Designing a minibinder against a bacterial YHS domain protein

The target is a bacterial protein annotated as containing a YHS domain. The site combines helical surface with an adjoining loop, and the 89-residue starting binder covers it mainly with helices 3 and 4.

Target sequence: MKRTIGVMGSSGGDFDDATLAAAYEVGRQIAKHDCVLVTGACPGLPLQAARGAKAEGGLVVGISPGLSADEHMYKYGSPLQYHDVTIYTGSGLMGREIANIRSSDIVIILGGRSGTLGEFAIAYDEGKLIGILQGSGGIADLAPQIVESLHKDTGAHIVYQADPAQLVEATLDMFDFTHHRRPSCFHRPPRTLVESWD

Starting binder: GEDVDEEEMEEYIEELEEIIREEDFEEFEEVVEELFEGVKNRPELAKEAMIELNRAIYYISGKDKEVENKFADIFLDTIEKYGLEKYYQ

Binder helix 3 lies against target D70, M73, Y74 and loop residues S78 to Q81, while helix 4 faces target R51, Q81 and Y82. All structures and binding effects here are computed, and none has been tested experimentally. Each trial edits the reference, meaning the best design so far.

Trial 1. The model says L76Q greatly strengthens the interface. In helix 4, the binder's leucine packs against target L47, R51 and Y82, whereas glutamine only grazes these and Q48. Binder Y88 picks up target P43, but hydrogen bonds to target Q81 and Y82 disappear elsewhere. A polar side chain may suit this partly charged spot, though the contacts don't explain so large a gain. This variant becomes the reference.

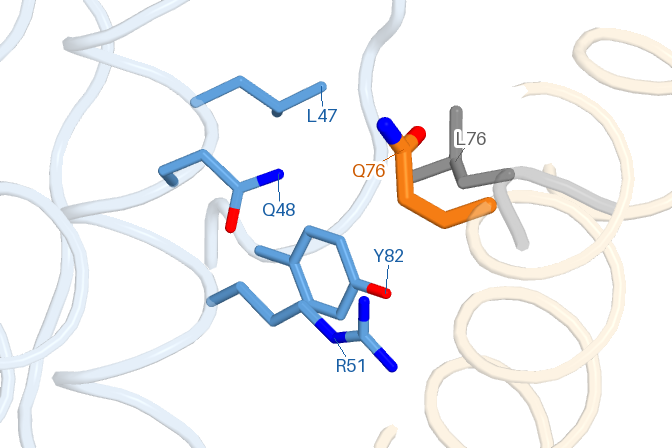
L76Q beside target L47, Q48, R51 and Y82, with the old side chain gray, the new one orange and target residues blue. Throughout, dashed lines are the polar contacts of just the one model drawn; the discussion ignores those that don't recur across predictions.

Trial 2. The binder bearing I51L+R55Q+Y59H is predicted to stick worse than the reference. All three edits sit in helix 3. Binder L51 gives up packing on target Y74, Q55 loses the salt bridge to target D70, and H59 keeps a hydrogen bond to D70 without the packing. Binder E52 also loses target Y74. The patch thins out, but no single edit can be blamed.

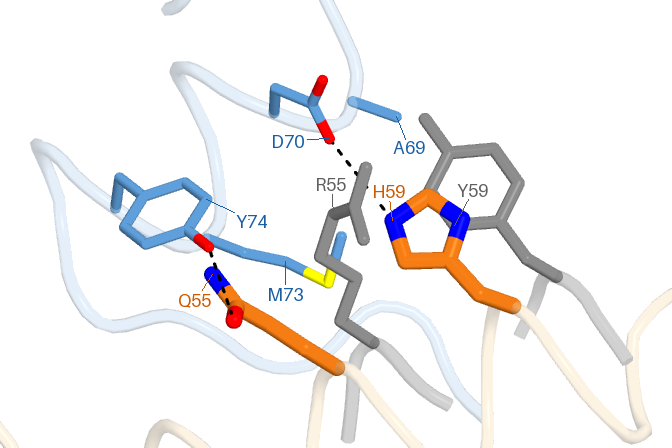
R55Q and Y59H with target A69, D70, M73 and Y74.

Trial 3. E27G+E52R+A72Q probably binds far more loosely, and the model cannot place it reliably. In the reference, binder E27 (helix 2) has no steady target contact, E52 hydrogen-bonds to target Y74, and A72 nestles against target Q81 and Y82. Crowding at 72, charge reversal at 52 or a glycine-weakened helix could each contribute.

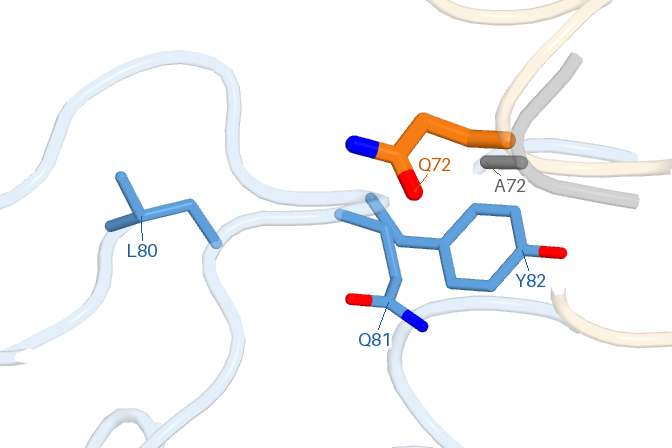
A72Q with target L80, Q81 and Y82.

Trial 4. According to the prediction, the N69Y variant binds worse. The helix 4 asparagine only brushes target K54 and Y82, and tyrosine packs on both. However, binder E52 and Y58 lose packing on target Y74 and A69, respectively. In this background, the local gain may come at the expense of helix 3.

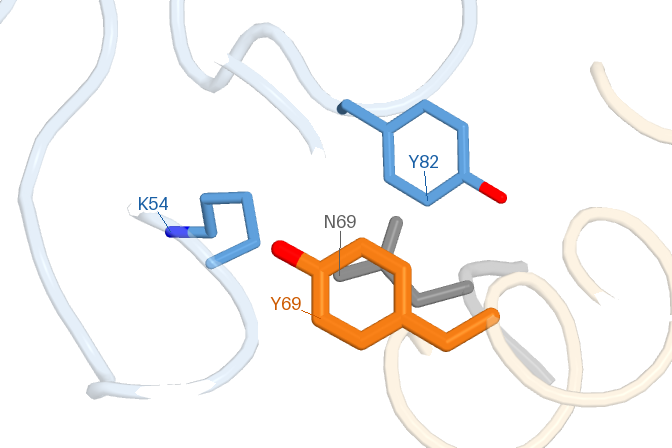
N69Y with target K54 and Y82.

Trial 5. The computed effect of E80Q on binding is about nil. This helix 4 position trades a hydrogen bond to target Q48 for packing on target L20, so its negative charge seems dispensable. The reference stays unchanged.

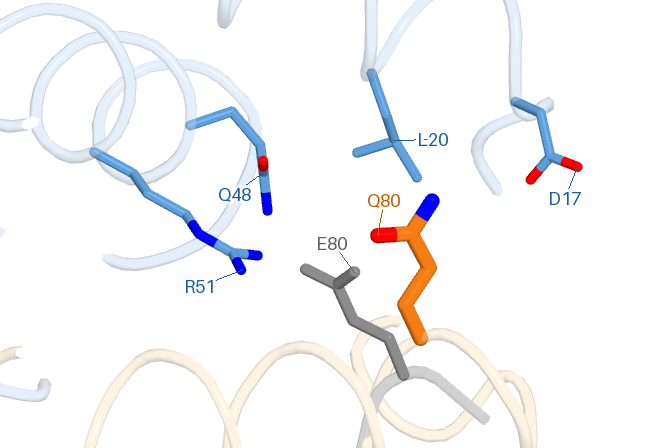
E80Q with target D17, L20, Q48 and R51.

Trial 6. As far as predicted binding goes, D77S is detrimental. The helix 4 aspartate forms a salt bridge with target R51, which the short, neutral serine hardly reaches. Binder D73 loses its own bridge to that arginine too, suggesting that the two aspartates hold it together.

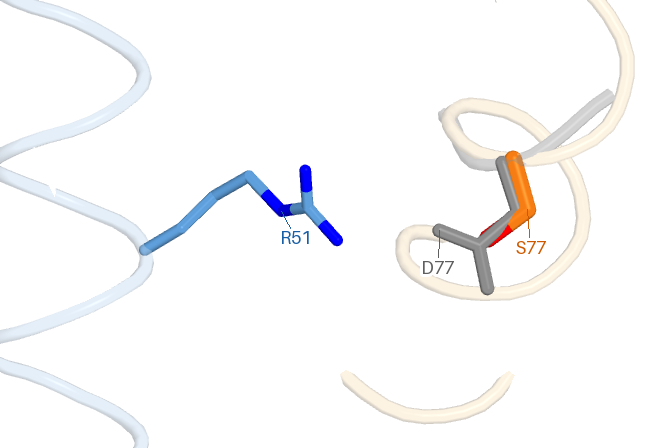
D77S with target R51.

Trial 7. The model says N54L severely weakens the interface, leaving no trustworthy bound arrangement. In helix 3, the binder's asparagine packs on target M73 and P79 and hydrogen-bonds to target Q81. Leucine's side chain cannot make that bond, and it probably fits poorly against the loop's polar groups.

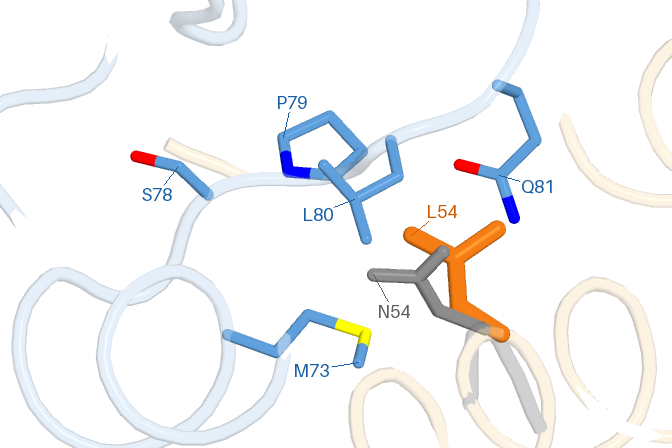
N54L laid onto the earlier design's pose, with target M73, S78, P79, L80 and Q81.

Trial 8. With E52Y, the binder is expected to stick less well. The helix 3 glutamate both packs on target Y74 and hydrogen-bonds to it, while tyrosine keeps only the packing. An aromatic ring is apparently a poor trade for a carboxylate here.

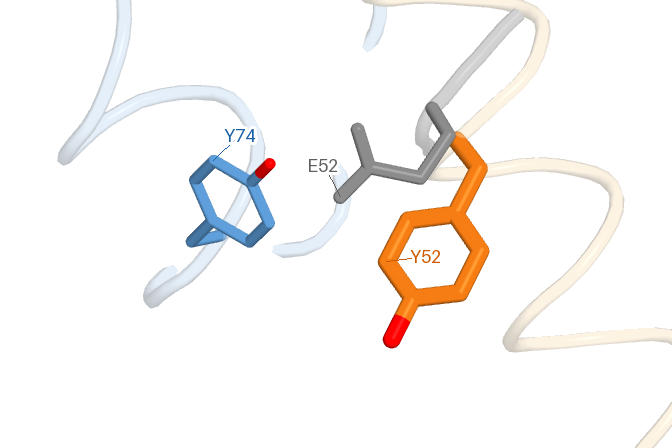
E52Y with target Y74.

Trial 9. Y59H, now on its own, is probably looser than the reference. The helix 3 tyrosine hydrogen-bonds to target D70 and packs against it, but histidine makes only glancing contact with D70 and M73. Neighboring binder Y58 also loses target A69. Tyrosine's longer reach likely matters, and this edit may account for part of the loss in trial 2.

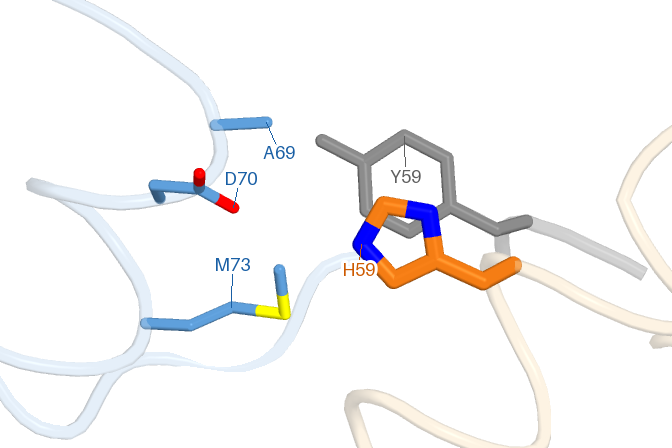
Y59H with target A69, D70 and M73.

Trial 10. The prediction has Y59R+A72W+D73K binding far worse, with no dependable placement on the target. The edits remove the binder tyrosine that bonds to target D70, put a bulky ring where alanine meets target Q81 and Y82, and swap a salt-bridge partner of target R51 for a like charge. Any of these could hurt, and the trial cannot separate them.

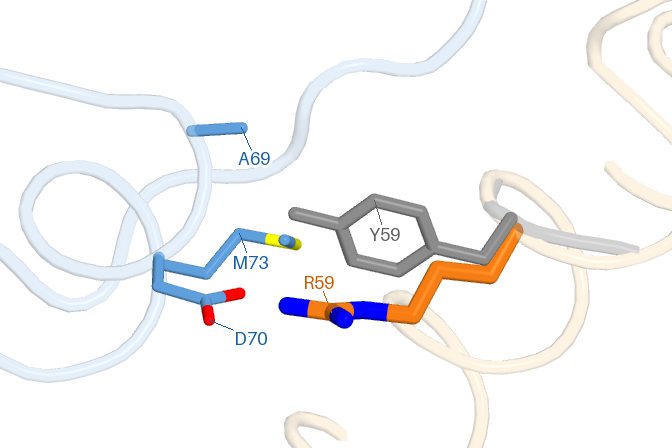
Y59R laid onto the earlier design's pose, with target A69, D70 and M73.

Trial 11. The computed effect of N69Y+E80Q+E85Y is favorable. Binder E85, in the loop after helix 4, only skims target G44 and L47. As tyrosine it packs on target F15, L20 and G44, hydrogen-bonds to Q48, and makes a backbone-to-backbone bond with G13. Binder Q80 bonds to target D17 and packs on L20. Binder Y69 packs on target K54, Q81 and Y82 and bonds to the Y82 backbone. Since N69Y alone scores worse and E80Q alone is neutral, E85Y is the likely driver, though the edits may depend on each other. All three carry forward into the new reference.

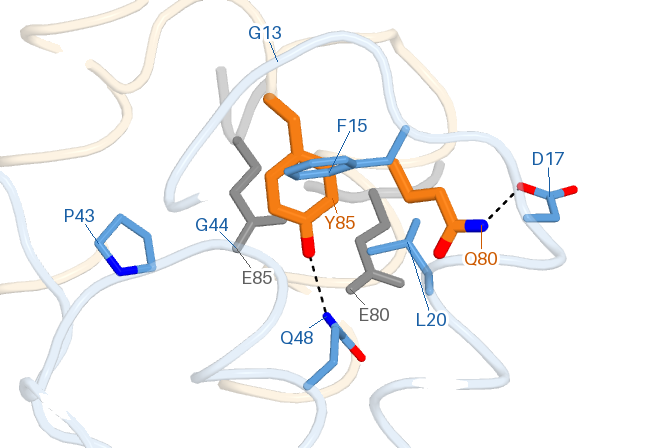
E85Y and E80Q with target G13, F15, D17, L20, P43, G44 and Q48.

Trial 12. For modeled binding, Y85L is detrimental. Leucine in this binder loop still packs on target F15 and L20, but loses G44 and the hydrogen bonds to G13 and Q48. Binder Y58 also slips off target A69 and M73. Hydrophobic contact alone seems insufficient, which supports a role for the tyrosine in the previous gain.

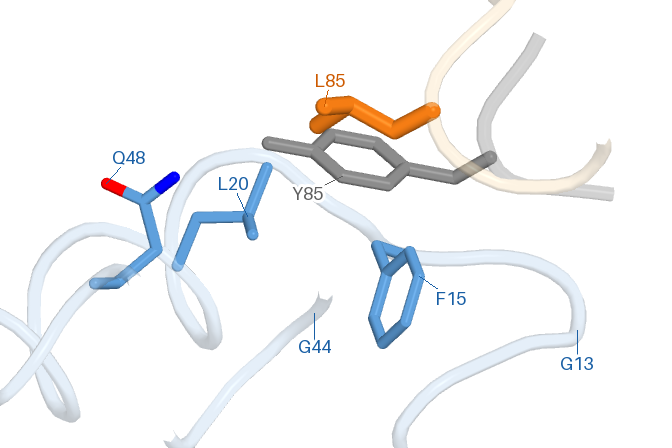
Y85L with target G13, F15, L20, G44 and Q48.

Trial 13. The model says R55M leaves the interface about as strong as before. Methionine in helix 3 keeps the packing on target M73 and Y74, while the salt bridge to D70 and the hydrogen bond to Y74 go. Binder E52 loses its bond to Y74 as well. Arginine's long aliphatic stem may therefore matter more than its charge. The reference keeps R55.

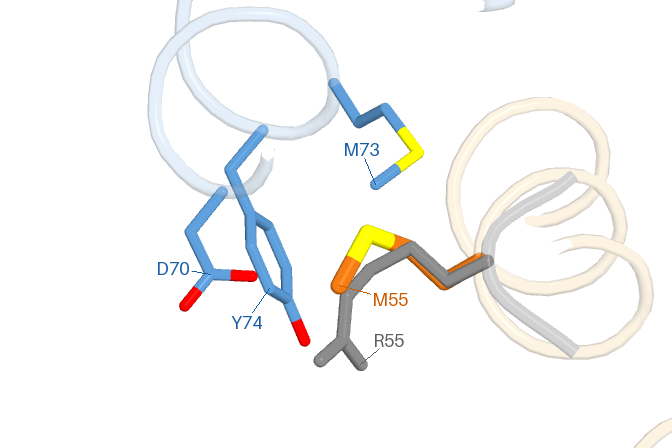
R55M with target D70, M73 and Y74.

Trial 14. The binder bearing I51R+E68M+Y88F is predicted to stick far worse. Arginine at binder position 51 keeps target G77 but loses Y74. Methionine in helix 4 packs on target Q81 without glutamate's hydrogen bond, and loop residue F88 still rests on target P43. Binder R55, Y58 and Y69 shed contacts too, and a new salt bridge from binder K65 to target D84 evidently doesn't compensate. The individual contributions remain unresolved.

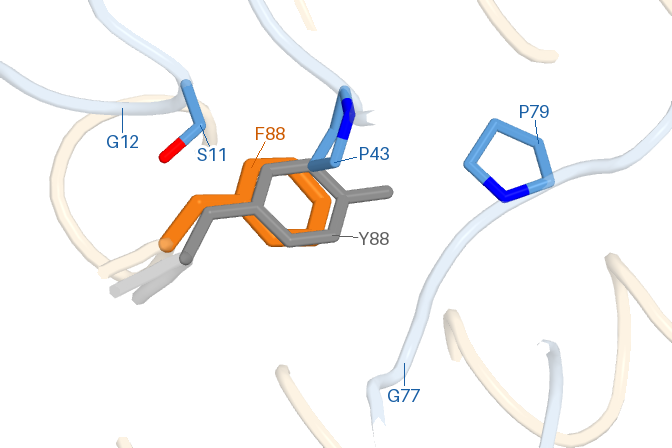
Y88F with target S11, G12, P43, G77 and P79.

Trial 15. D73V is probably far looser than the reference. The helix 4 aspartate links two target residues, forming a salt bridge with R51 and hydrogen bonds with Y82. Valine scarcely touches either, and binder E68 also lets go of target Q81. The size of the drop suggests that this carboxylate is a central anchor.

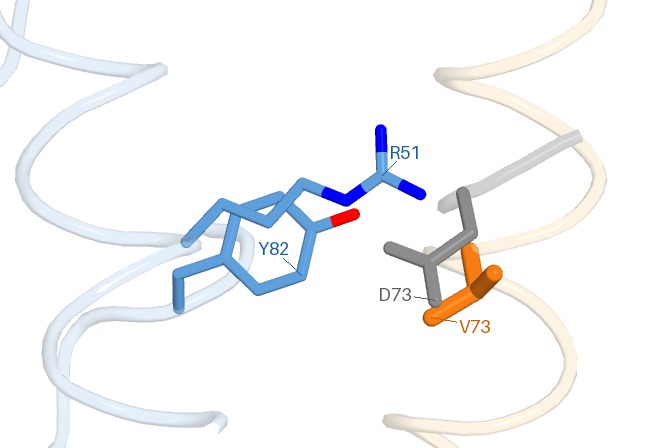
D73V with target R51 and Y82.

The best design is the one from trial 11, carrying N69Y+L76Q+E80Q+E85Y. It is predicted to bind far better than the start, with a confidently modeled interface.

Final binder: GEDVDEEEMEEYIEELEEIIREEDFEEFEEVVEELFEGVKNRPELAKEAMIELNRAIYYISGKDKEVEYKFADIFQDTIQKYGLYKYYQ

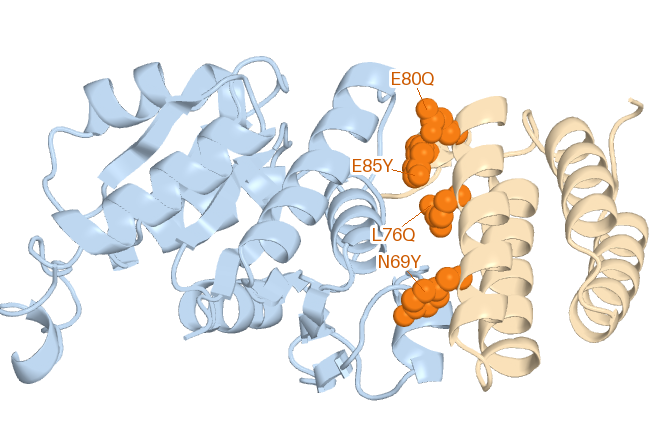
The whole final complex, with the target pale blue, the binder pale orange and side chains that differ from the start shown as orange spheres.

The predictions favor a binder with well-placed polar anchors: D73 and D77 against target R51, with D73 also bonding to Y82, and N54 against the target loop at Q81. Along helix 3, they favor binder E52 for target Y74, Y59 for target D70, and a long side chain at 55, charged or not, across target M73 and Y74. Glutamine is preferred over leucine at binder 76. Tyrosine suits binder 85, where it can both pack on target F15 and L20 and bond to Q48.

Binder 80 tolerates glutamate or glutamine, while Y69 is supported only alongside Q80 and Y85. Keeping binder A72 small and leaving I51 and E68 alone looks prudent, though that evidence comes only from combined edits. Above all, the predictions argue against hydrophobic replacements at binder 54 and 73, and against giving up an acidic partner for target R51.